# Editing an antibody Fv against a YCII-related protein

The target was a YCII-related domain-containing protein from Acetobacteraceae, possibly a single domain of it.

Target sequence: MPQYVVIAWDGTDAGAPARRLAARPAHLDNVAPMVEAGRLKIGGAIVDEAGGMIGSVCILDVASREELDHWLATDPYVTGKVWQKIEVHPMRIAVQARHG

Starting Fv, with VH and VL each numbered sequentially: VH: DVQLQESGPSLVKPSQTLSLTCSVTGDSIAGQFWSWIRKFPGNRLEYMGYVKSEELIFYNPSLKSRISITRDTSKNQYYLDLNSVTTEDTATYYCANLSKDYWGQGTLVTVSA VL: DIVLTQSPATLSVTPGNSVSLSCRASQSIFDNLHWYQQKSHESPRLLIKFASTLVSGIPSRFSGSGSGTDFTLSINSVETEDFGMYFCQQLLTRLRTFGGGTKLEIK

Structure prediction before any mutation:
Amino acid sequence: MPQYVVIAWDGTDAGAPARRLAARPAHLDNVAPMVEAGRLKIGGAIVDEAGGMIGSVCILDVASREELDHWLATDPYVTGKVWQKIEVHPMRIAVQARHG
Amino acid sequence: DVQLQESGPSLVKPSQTLSLTCSVTGDSIAGQFWSWIRKFPGNRLEYMGYVKSEELIFYNPSLKSRISITRDTSKNQYYLDLNSVTTEDTATYYCANLSKDYWGQGTLVTVSA
Amino acid sequence: DIVLTQSPATLSVTPGNSVSLSCRASQSIFDNLHWYQQKSHESPRLLIKFASTLVSGIPSRFSGSGSGTDFTLSINSVETEDFGMYFCQQLLTRLRTFGGGTKLEIK
Repeated sequence: MPQYVVIAWDGTDAGAPARRLAARPAHLDNVAPMVEAGRLKIGGAIVDEAGGMIGSVCILDVASREELDHWLATDPYVTGKVWQKIEVHPMRIAVQARHG
Repeated sequence: DVQLQESGPSLVKPSQTLSLTCSVTGDSIAGQFWSWIRKFPGNRLEYMGYVKSEELIFYNPSLKSRISITRDTSKNQYYLDLNSVTTEDTATYYCANLSKDYWGQGTLVTVSA
Repeated sequence: DIVLTQSPATLSVTPGNSVSLSCRASQSIFDNLHWYQQKSHESPRLLIKFASTLVSGIPSRFSGSGSGTDFTLSINSVETEDFGMYFCQQLLTRLRTFGGGTKLEIK
């Protein structure tokens, strides 16, 4: 099963936090199937020193890069212009703490 | 071993609310997705929705105006309310955790005058 | 909604023979397809997840294949305990949808 890390950065303009807040409910809805299926292994916000959210990291299993690209093209954080720079890297999880 | 058990009335009159409880033993319901699925006469399965938390709930759009799925982690139970039922809501209702393949045994609910 | 079409509706087989059950999706779901078995008076049981992954504890005579829109559940050397209903289910979207089922019955 291919594994990928997605490292996504929000915009740096003054409106960026409001765009994330507005899109977050739809984003959580959009990732829920992958979370339930165990395919989104880790999802979280990247925070600045003050605790403000400035990006996201996702580690996930997908059948192919095509499926990942489909998700990225349709995710509310992409269509709502929350994420403005996205890095995708193939990876392999070597160590993982017990999920509890 | 985890067990799911549906409970509630087996007969409901049209226009009333169908209310079911799923009691879960052997695992905590916190942090997991808990679903309701129903099976109509003729073997058609319909996914009704899930609850994971008060902030993460999904309802089948065909039922959205009539359905509520809630939970009580202190009782380790989650619930289905389906308002304004008609005879077309007659089905066997299952509670389930699909990611773990946990299912209740199902409860037949008949909607009849 | 993503529609899943299962065929045939009924499949009669003599135990010991092999069969294949079809599930066709109305749009690509990649590998996001599960197969369930449901015997009379029982709850569904997951057989195959993500098109081809055999669930632990399910006999190896069951296998799944396909991706995109065309999926197949195969049972090599059907046993008498295998008779019952088989459903495919897509999990690409929050609105899970199921196929109409294939009844596997003794010939």

All structures and binding outcomes described here were computed predictions, and none came from an experiment.

## Candidate 1: VH S99N

VH Ser99, in CDR-H3, rested against target Glu36. Replacing it with asparagine was expected to help, and the edit was carried forward.

Asn99 lay against the same glutamate and made no new contact. Its larger polar side chain may have fitted that surface more closely.

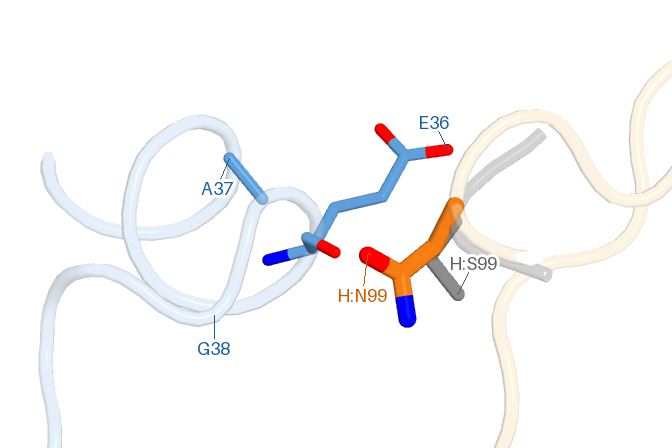
VH S99N beside target Glu36, Ala37 and Gly38, with the old side chain gray, the new one orange and target residues blue. Dashes in these pictures mark polar contacts in a single prediction; the text goes by what most predictions agree on, which may be fewer bonds.

## Candidate 2: VL L91S

VL Leu91, in CDR-L3, only grazed target Pro33 and Ala37. With serine there, the candidate was far inferior to the parent sequence by the score and was set aside.

No reliable binding arrangement emerged. The leucine's faint contacts did not explain so large a change, which may have involved the surrounding loop.

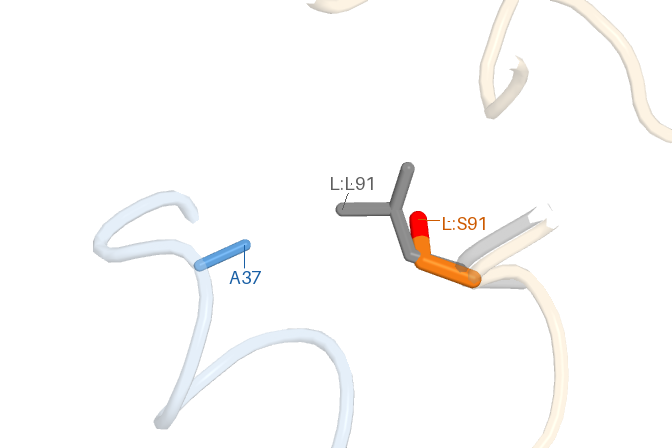
VL L91S near target Ala37.

## Candidate 3: VL N32I

This edit put isoleucine in place of VL Asn32, a CDR-L1 residue hydrogen-bonded to target Glu67. It was expected to hurt greatly, so the asparagine stayed.

The complex could not be modelled with confidence. Isoleucine's side chain cannot donate a hydrogen bond, and it probably left the glutamate facing hydrocarbon instead of a polar partner.

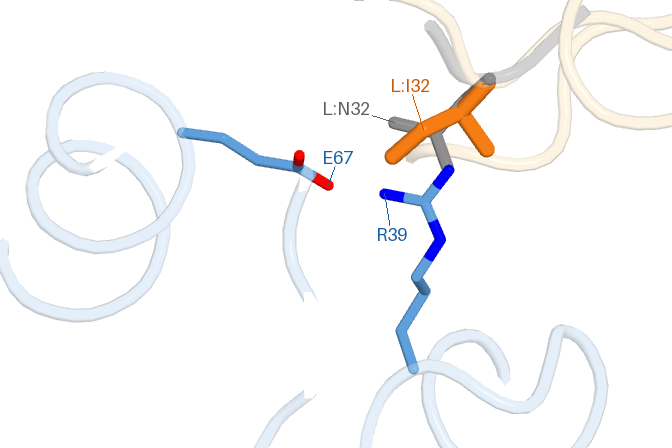
VL N32I with target Arg39 and Glu67.

## Candidate 4: VL R94N

VL Arg94, in CDR-L3, lay across target Asp29 and Pro33 and formed a salt bridge with the aspartate. The asparagine version was superior by the score and became the parent sequence.

Asn94 kept the Pro33 contact and exchanged the salt bridge for a hydrogen bond to the Asp29 backbone. VH Leu56 also gained contact with target Ala32. A short amide may have been easier to hold in place than a long, flexible arginine, whose charge pairing can be worth little in water.

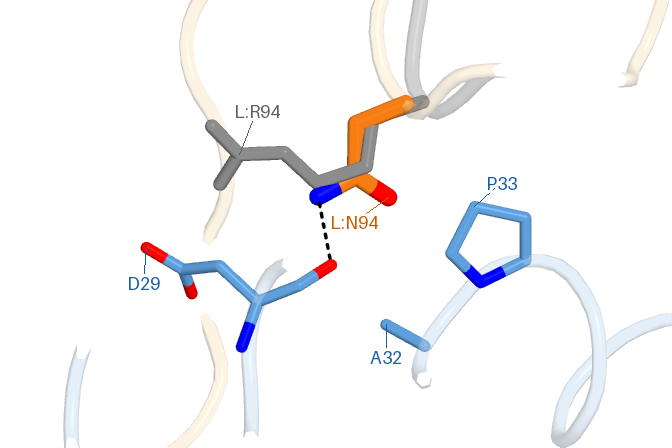
VL R94N alongside target Asp29, Ala32 and Pro33.

## Candidate 5: VH L98N

VH Leu98, in CDR-H3, barely reached target Glu36. An asparagine here was expected to hurt and was not kept.

Asn98 remained just as marginal. Elsewhere, VL Phe50 gained contact with target Ala37, while VH Leu56 lost target Ala32. These shifts gave no clear explanation, although the leucine may have helped support its own loop.

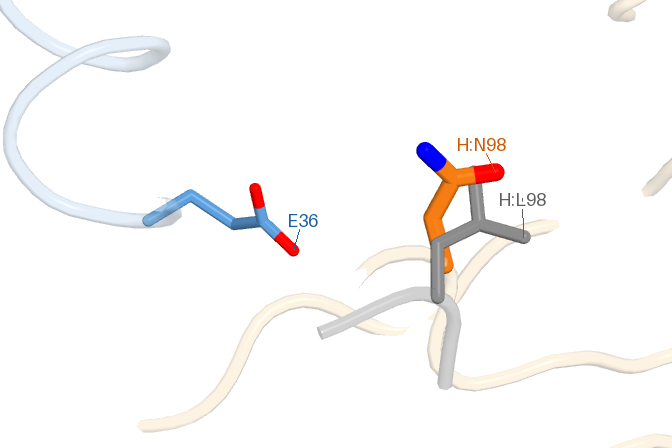
VH L98N near target Glu36.

## Candidate 6: VH Y50R

Arginine replaced VH Tyr50, a CDR-H2 residue that brushed target Ala32. By the score the result was inferior, and the parent sequence stood.

Arg50 skimmed Ala32 and Glu36 without forming a salt bridge. Again VL Phe50 picked up target Ala37 and VH Leu56 lost Ala32. The edit may have crowded in a positive charge with no partner, since VL Arg96 already paired with Glu36.

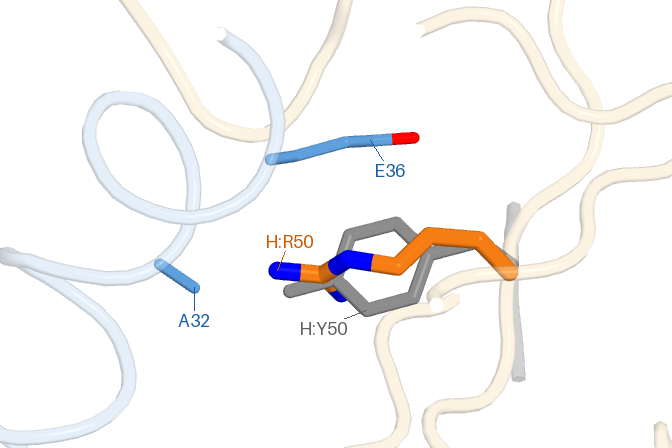
VH Y50R with target Ala32 and Glu36.

## Candidate 7: VH G31N

VH Gly31, in CDR-H1, had no lasting contact with the target. Changing it to asparagine left the score essentially unchanged, and the glycine was retained.

Asn31 found no steady partner either. The position probably lay too far from the target for this side chain to matter.

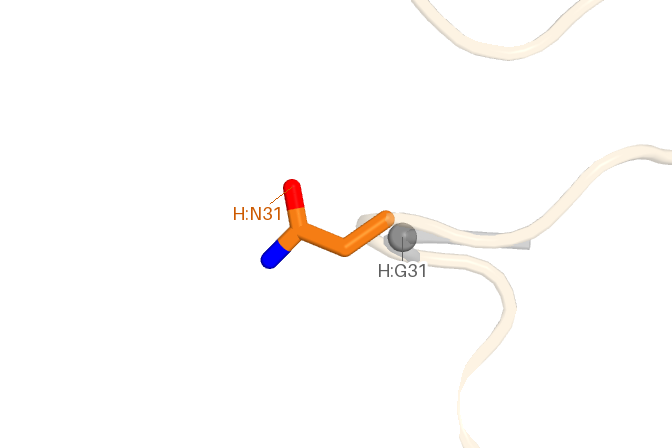
VH G31N, with no target residue near enough to be drawn.

## Candidate 8: VL F30E

The ring of VL Phe30, in CDR-L1, sat against Glu66, Glu67 and His70 of a target helix. Glutamate in its place was expected to hurt badly and was discarded.

The prediction gave no dependable placement for the Fv. The edit removed a broad packing surface and brought a negative charge toward two others, and both changes plausibly contributed.

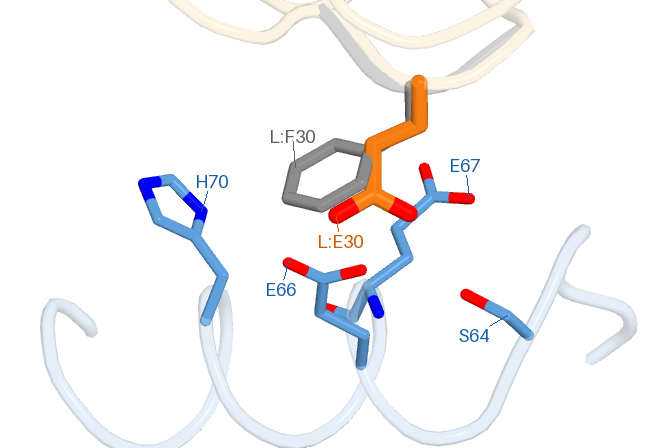
VL F30E, overlaid on the parent sequence's pose, with target Ser64, Glu66, Glu67 and His70.

## Candidate 9: VL F50Y

VL Phe50, in CDR-L2, leaned on target Arg39, and tyrosine added just a hydroxyl to its ring. This candidate was markedly inferior by the score, so the phenylalanine remained.

Its position on the target was too uncertain to read contacts from. The hydroxyl may have lacked room or a hydrogen-bonding partner, a reminder that even a conservative edit can matter.

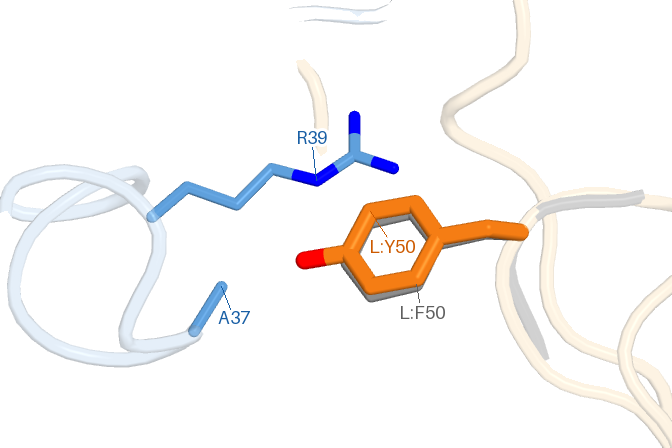
VL F50Y beside target Ala37 and Arg39.

## Candidate 10: VL F30R

Arginine was next tried in place of VL Phe30, the ring covering target Glu66, Glu67 and His70. The edit was expected to hurt severely and went no further.

Arg30 only brushed Glu67 and His70 and formed no salt bridge. VL Asp31 lost contact with target Ala63, and VL Asn32 lost its hydrogen bond to Glu67, although VL Phe50 gained target Ala37. Since both charges fared poorly here, the flat ring probably mattered more than charge matching, perhaps also by positioning its CDR-L1 neighbors.

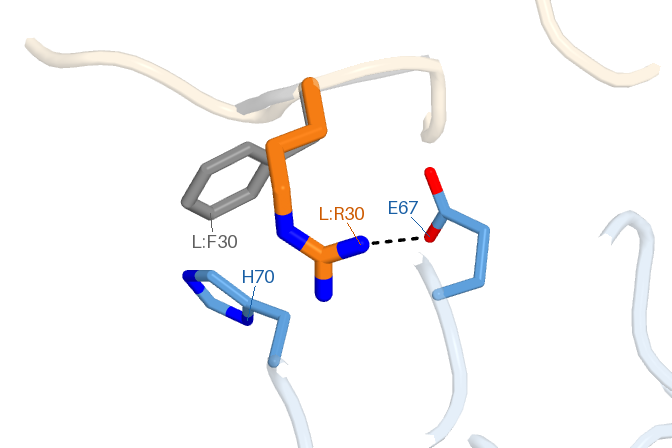
VL F30R with target Glu67 and His70, the earlier binder overlaid on the new pose.

## Candidate 11: VL L92D

VL Leu92, in CDR-L3, made glancing contact with target Pro33, Glu67 and His70. Aspartate at this position was far inferior by the score, and the leucine was kept.

No trustworthy model of the complex resulted. Repulsion from Glu67 was one plausible cause, and the cost of partly burying a carboxylate was another.

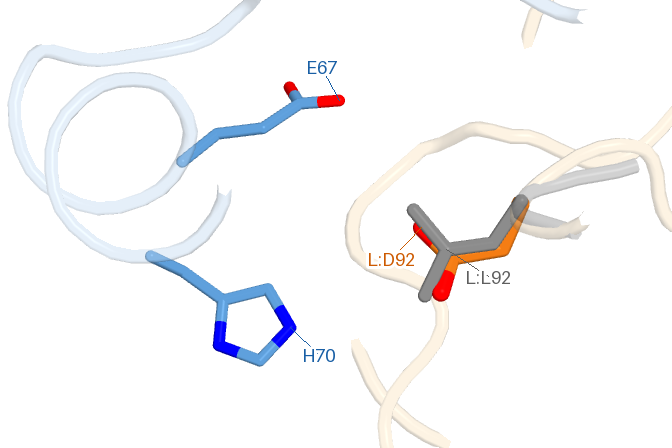
VL L92D near target Glu67 and His70.

## Candidate 12: VH Y50N

VH Tyr50, with its light touch on target Ala32, was changed this time to asparagine. That was expected to help, and the candidate became the parent sequence.

Asn50 itself barely reached target Glu36, but VH Phe58 now met target Asp29, and VH Asn99 hydrogen-bonded to the Glu36 backbone. The smaller, neutral residue may have let its neighbors settle closer in a way that tyrosine and arginine had not. VL Phe50 also gained target Ala37 and VH Leu56 lost target Ala32, but the same exchange had occurred in inferior candidates and so explained little.

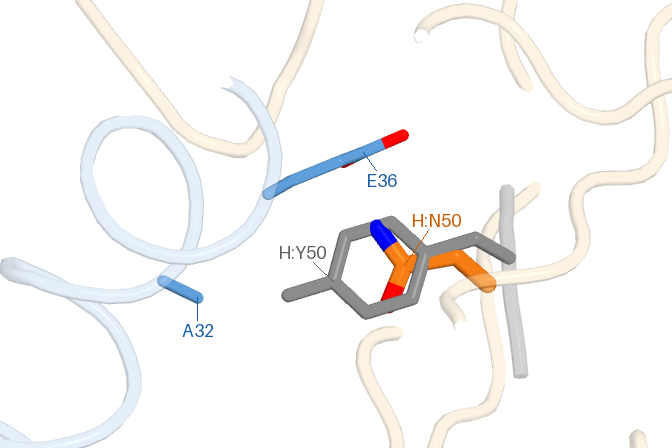
VH Y50N with target Ala32 and Glu36.

## Candidate 13: VL F50I

VL Phe50 now rested on both target Ala37 and Arg39. Swapping it for isoleucine was expected to hurt a great deal, and the parent sequence was left as it was.

The Fv could not be placed reliably. Isoleucine is hydrophobic but lacks a flat face to lay against an arginine. Together with the tyrosine result, this suggested a site that needed phenylalanine's particular shape.

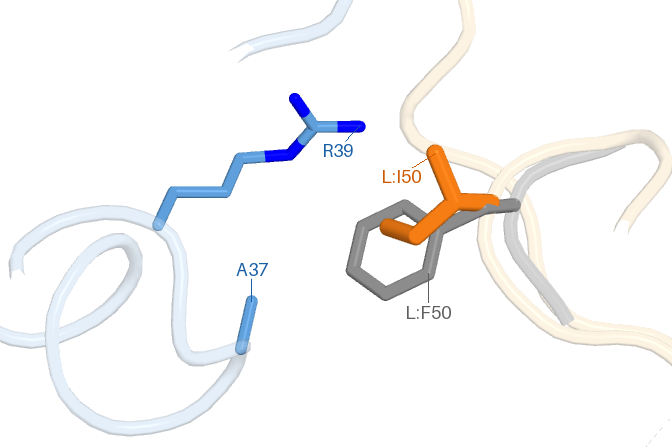
VL F50I beside target Ala37 and Arg39.

## Candidate 14: VH F58R

VH Phe58, in CDR-H2, lay against target Asp29. Its arginine replacement was substantially inferior by the score and was dropped.

Arg58 kept that contact and added a salt bridge to Asp29. VH Glu55 also paired with target Arg24, and VL Arg96 pressed against target Glu36. However, VL Asn94 lost its hydrogen bond to the Asp29 backbone. The new charge pairs apparently did not make up for losing that bond and the aromatic ring.

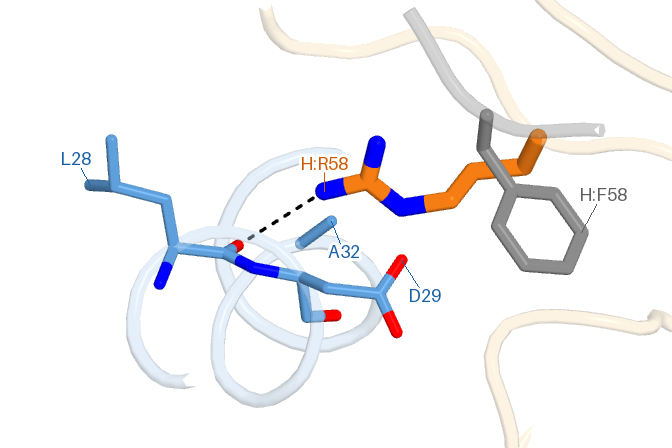
VH F58R with target Leu28, Asp29 and Ala32.

## Candidate 15: VL L91S

The edit from candidate 2 was repeated on a parent sequence that had since acquired VL R94N and VH Y50N. Here VL Leu91 grazed only target Pro33. This time serine was expected to help, and it was kept.

Ser91 touched Pro33 just as lightly, so the contacts did not explain the gain. The intervening edits may have changed what CDR-L3 could tolerate, though neither was tested alone with the serine.

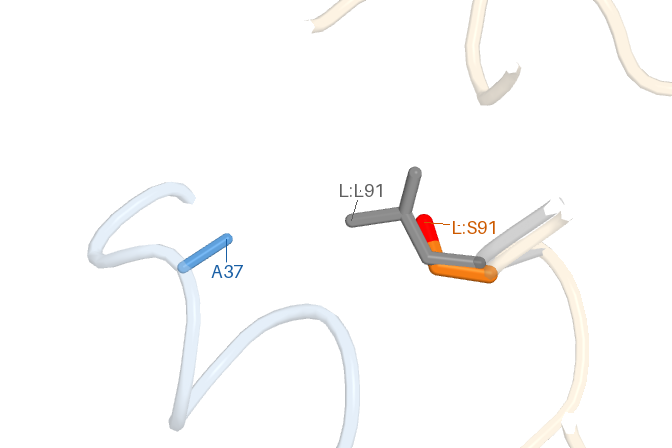
VL L91S near target Ala37.

## The final design

Candidate 15 was the best overall, carrying VH Y50N and S99N with VL L91S and R94N. It was far superior to the starting Fv by the score, and its interface was predicted with confidence.

Final sequence: VH: DVQLQESGPSLVKPSQTLSLTCSVTGDSIAGQFWSWIRKFPGNRLEYMGNVKSEELIFYNPSLKSRISITRDTSKNQYYLDLNSVTTEDTATYYCANLNKDYWGQGTLVTVSA VL: DIVLTQSPATLSVTPGNSVSLSCRASQSIFDNLHWYQQKSHESPRLLIKFASTLVSGIPSRFSGSGSGTDFTLSINSVETEDFGMYFCQQSLTNLRTFGGGTKLEIK

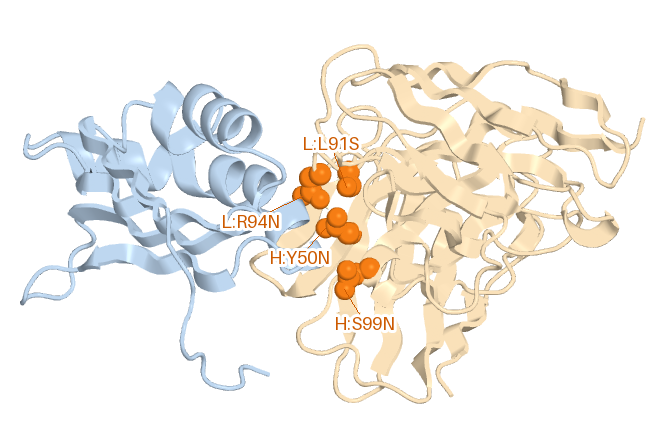
The final complex, with the target pale blue, the binder pale orange and the side chains that differ from the start as orange spheres.

## What the predictions favored

Along the target helix spanning Leu28 to Ala37, the predictions favored short, neutral amides: VL Asn94 bonded to the Asp29 backbone, VH Asn99 bonded to the Glu36 backbone, and VH Asn50 nearby. VH Phe58 covered Asp29, and VH Leu98 was preferred over asparagine. VH Phe33 on Ala32, Val35 and Glu36, VH Leu56 on Leu28, and the VL Arg96 salt bridge to Glu36 all persisted but were never edited.

The other side of the interface called for phenylalanine at VL 30, against target Glu66, Glu67 and His70, and at VL 50, against target Ala37 and Arg39. A hydrogen-bonding side chain at VL 32 suited Glu67. The untested VL Asp31 paired with Arg39, though it also sat close to the like-charged Glu67.

The predictions argued against replacing those rings, making VL 32 hydrophobic, or putting acids at VL 30 or 92. They also disfavored arginine at VL 30 and 94 and at VH 50 and 58, despite the acidic target residues nearby. Serine at VL 91 was favored only in the later background, so an edit's predicted value could depend on the sequence around it.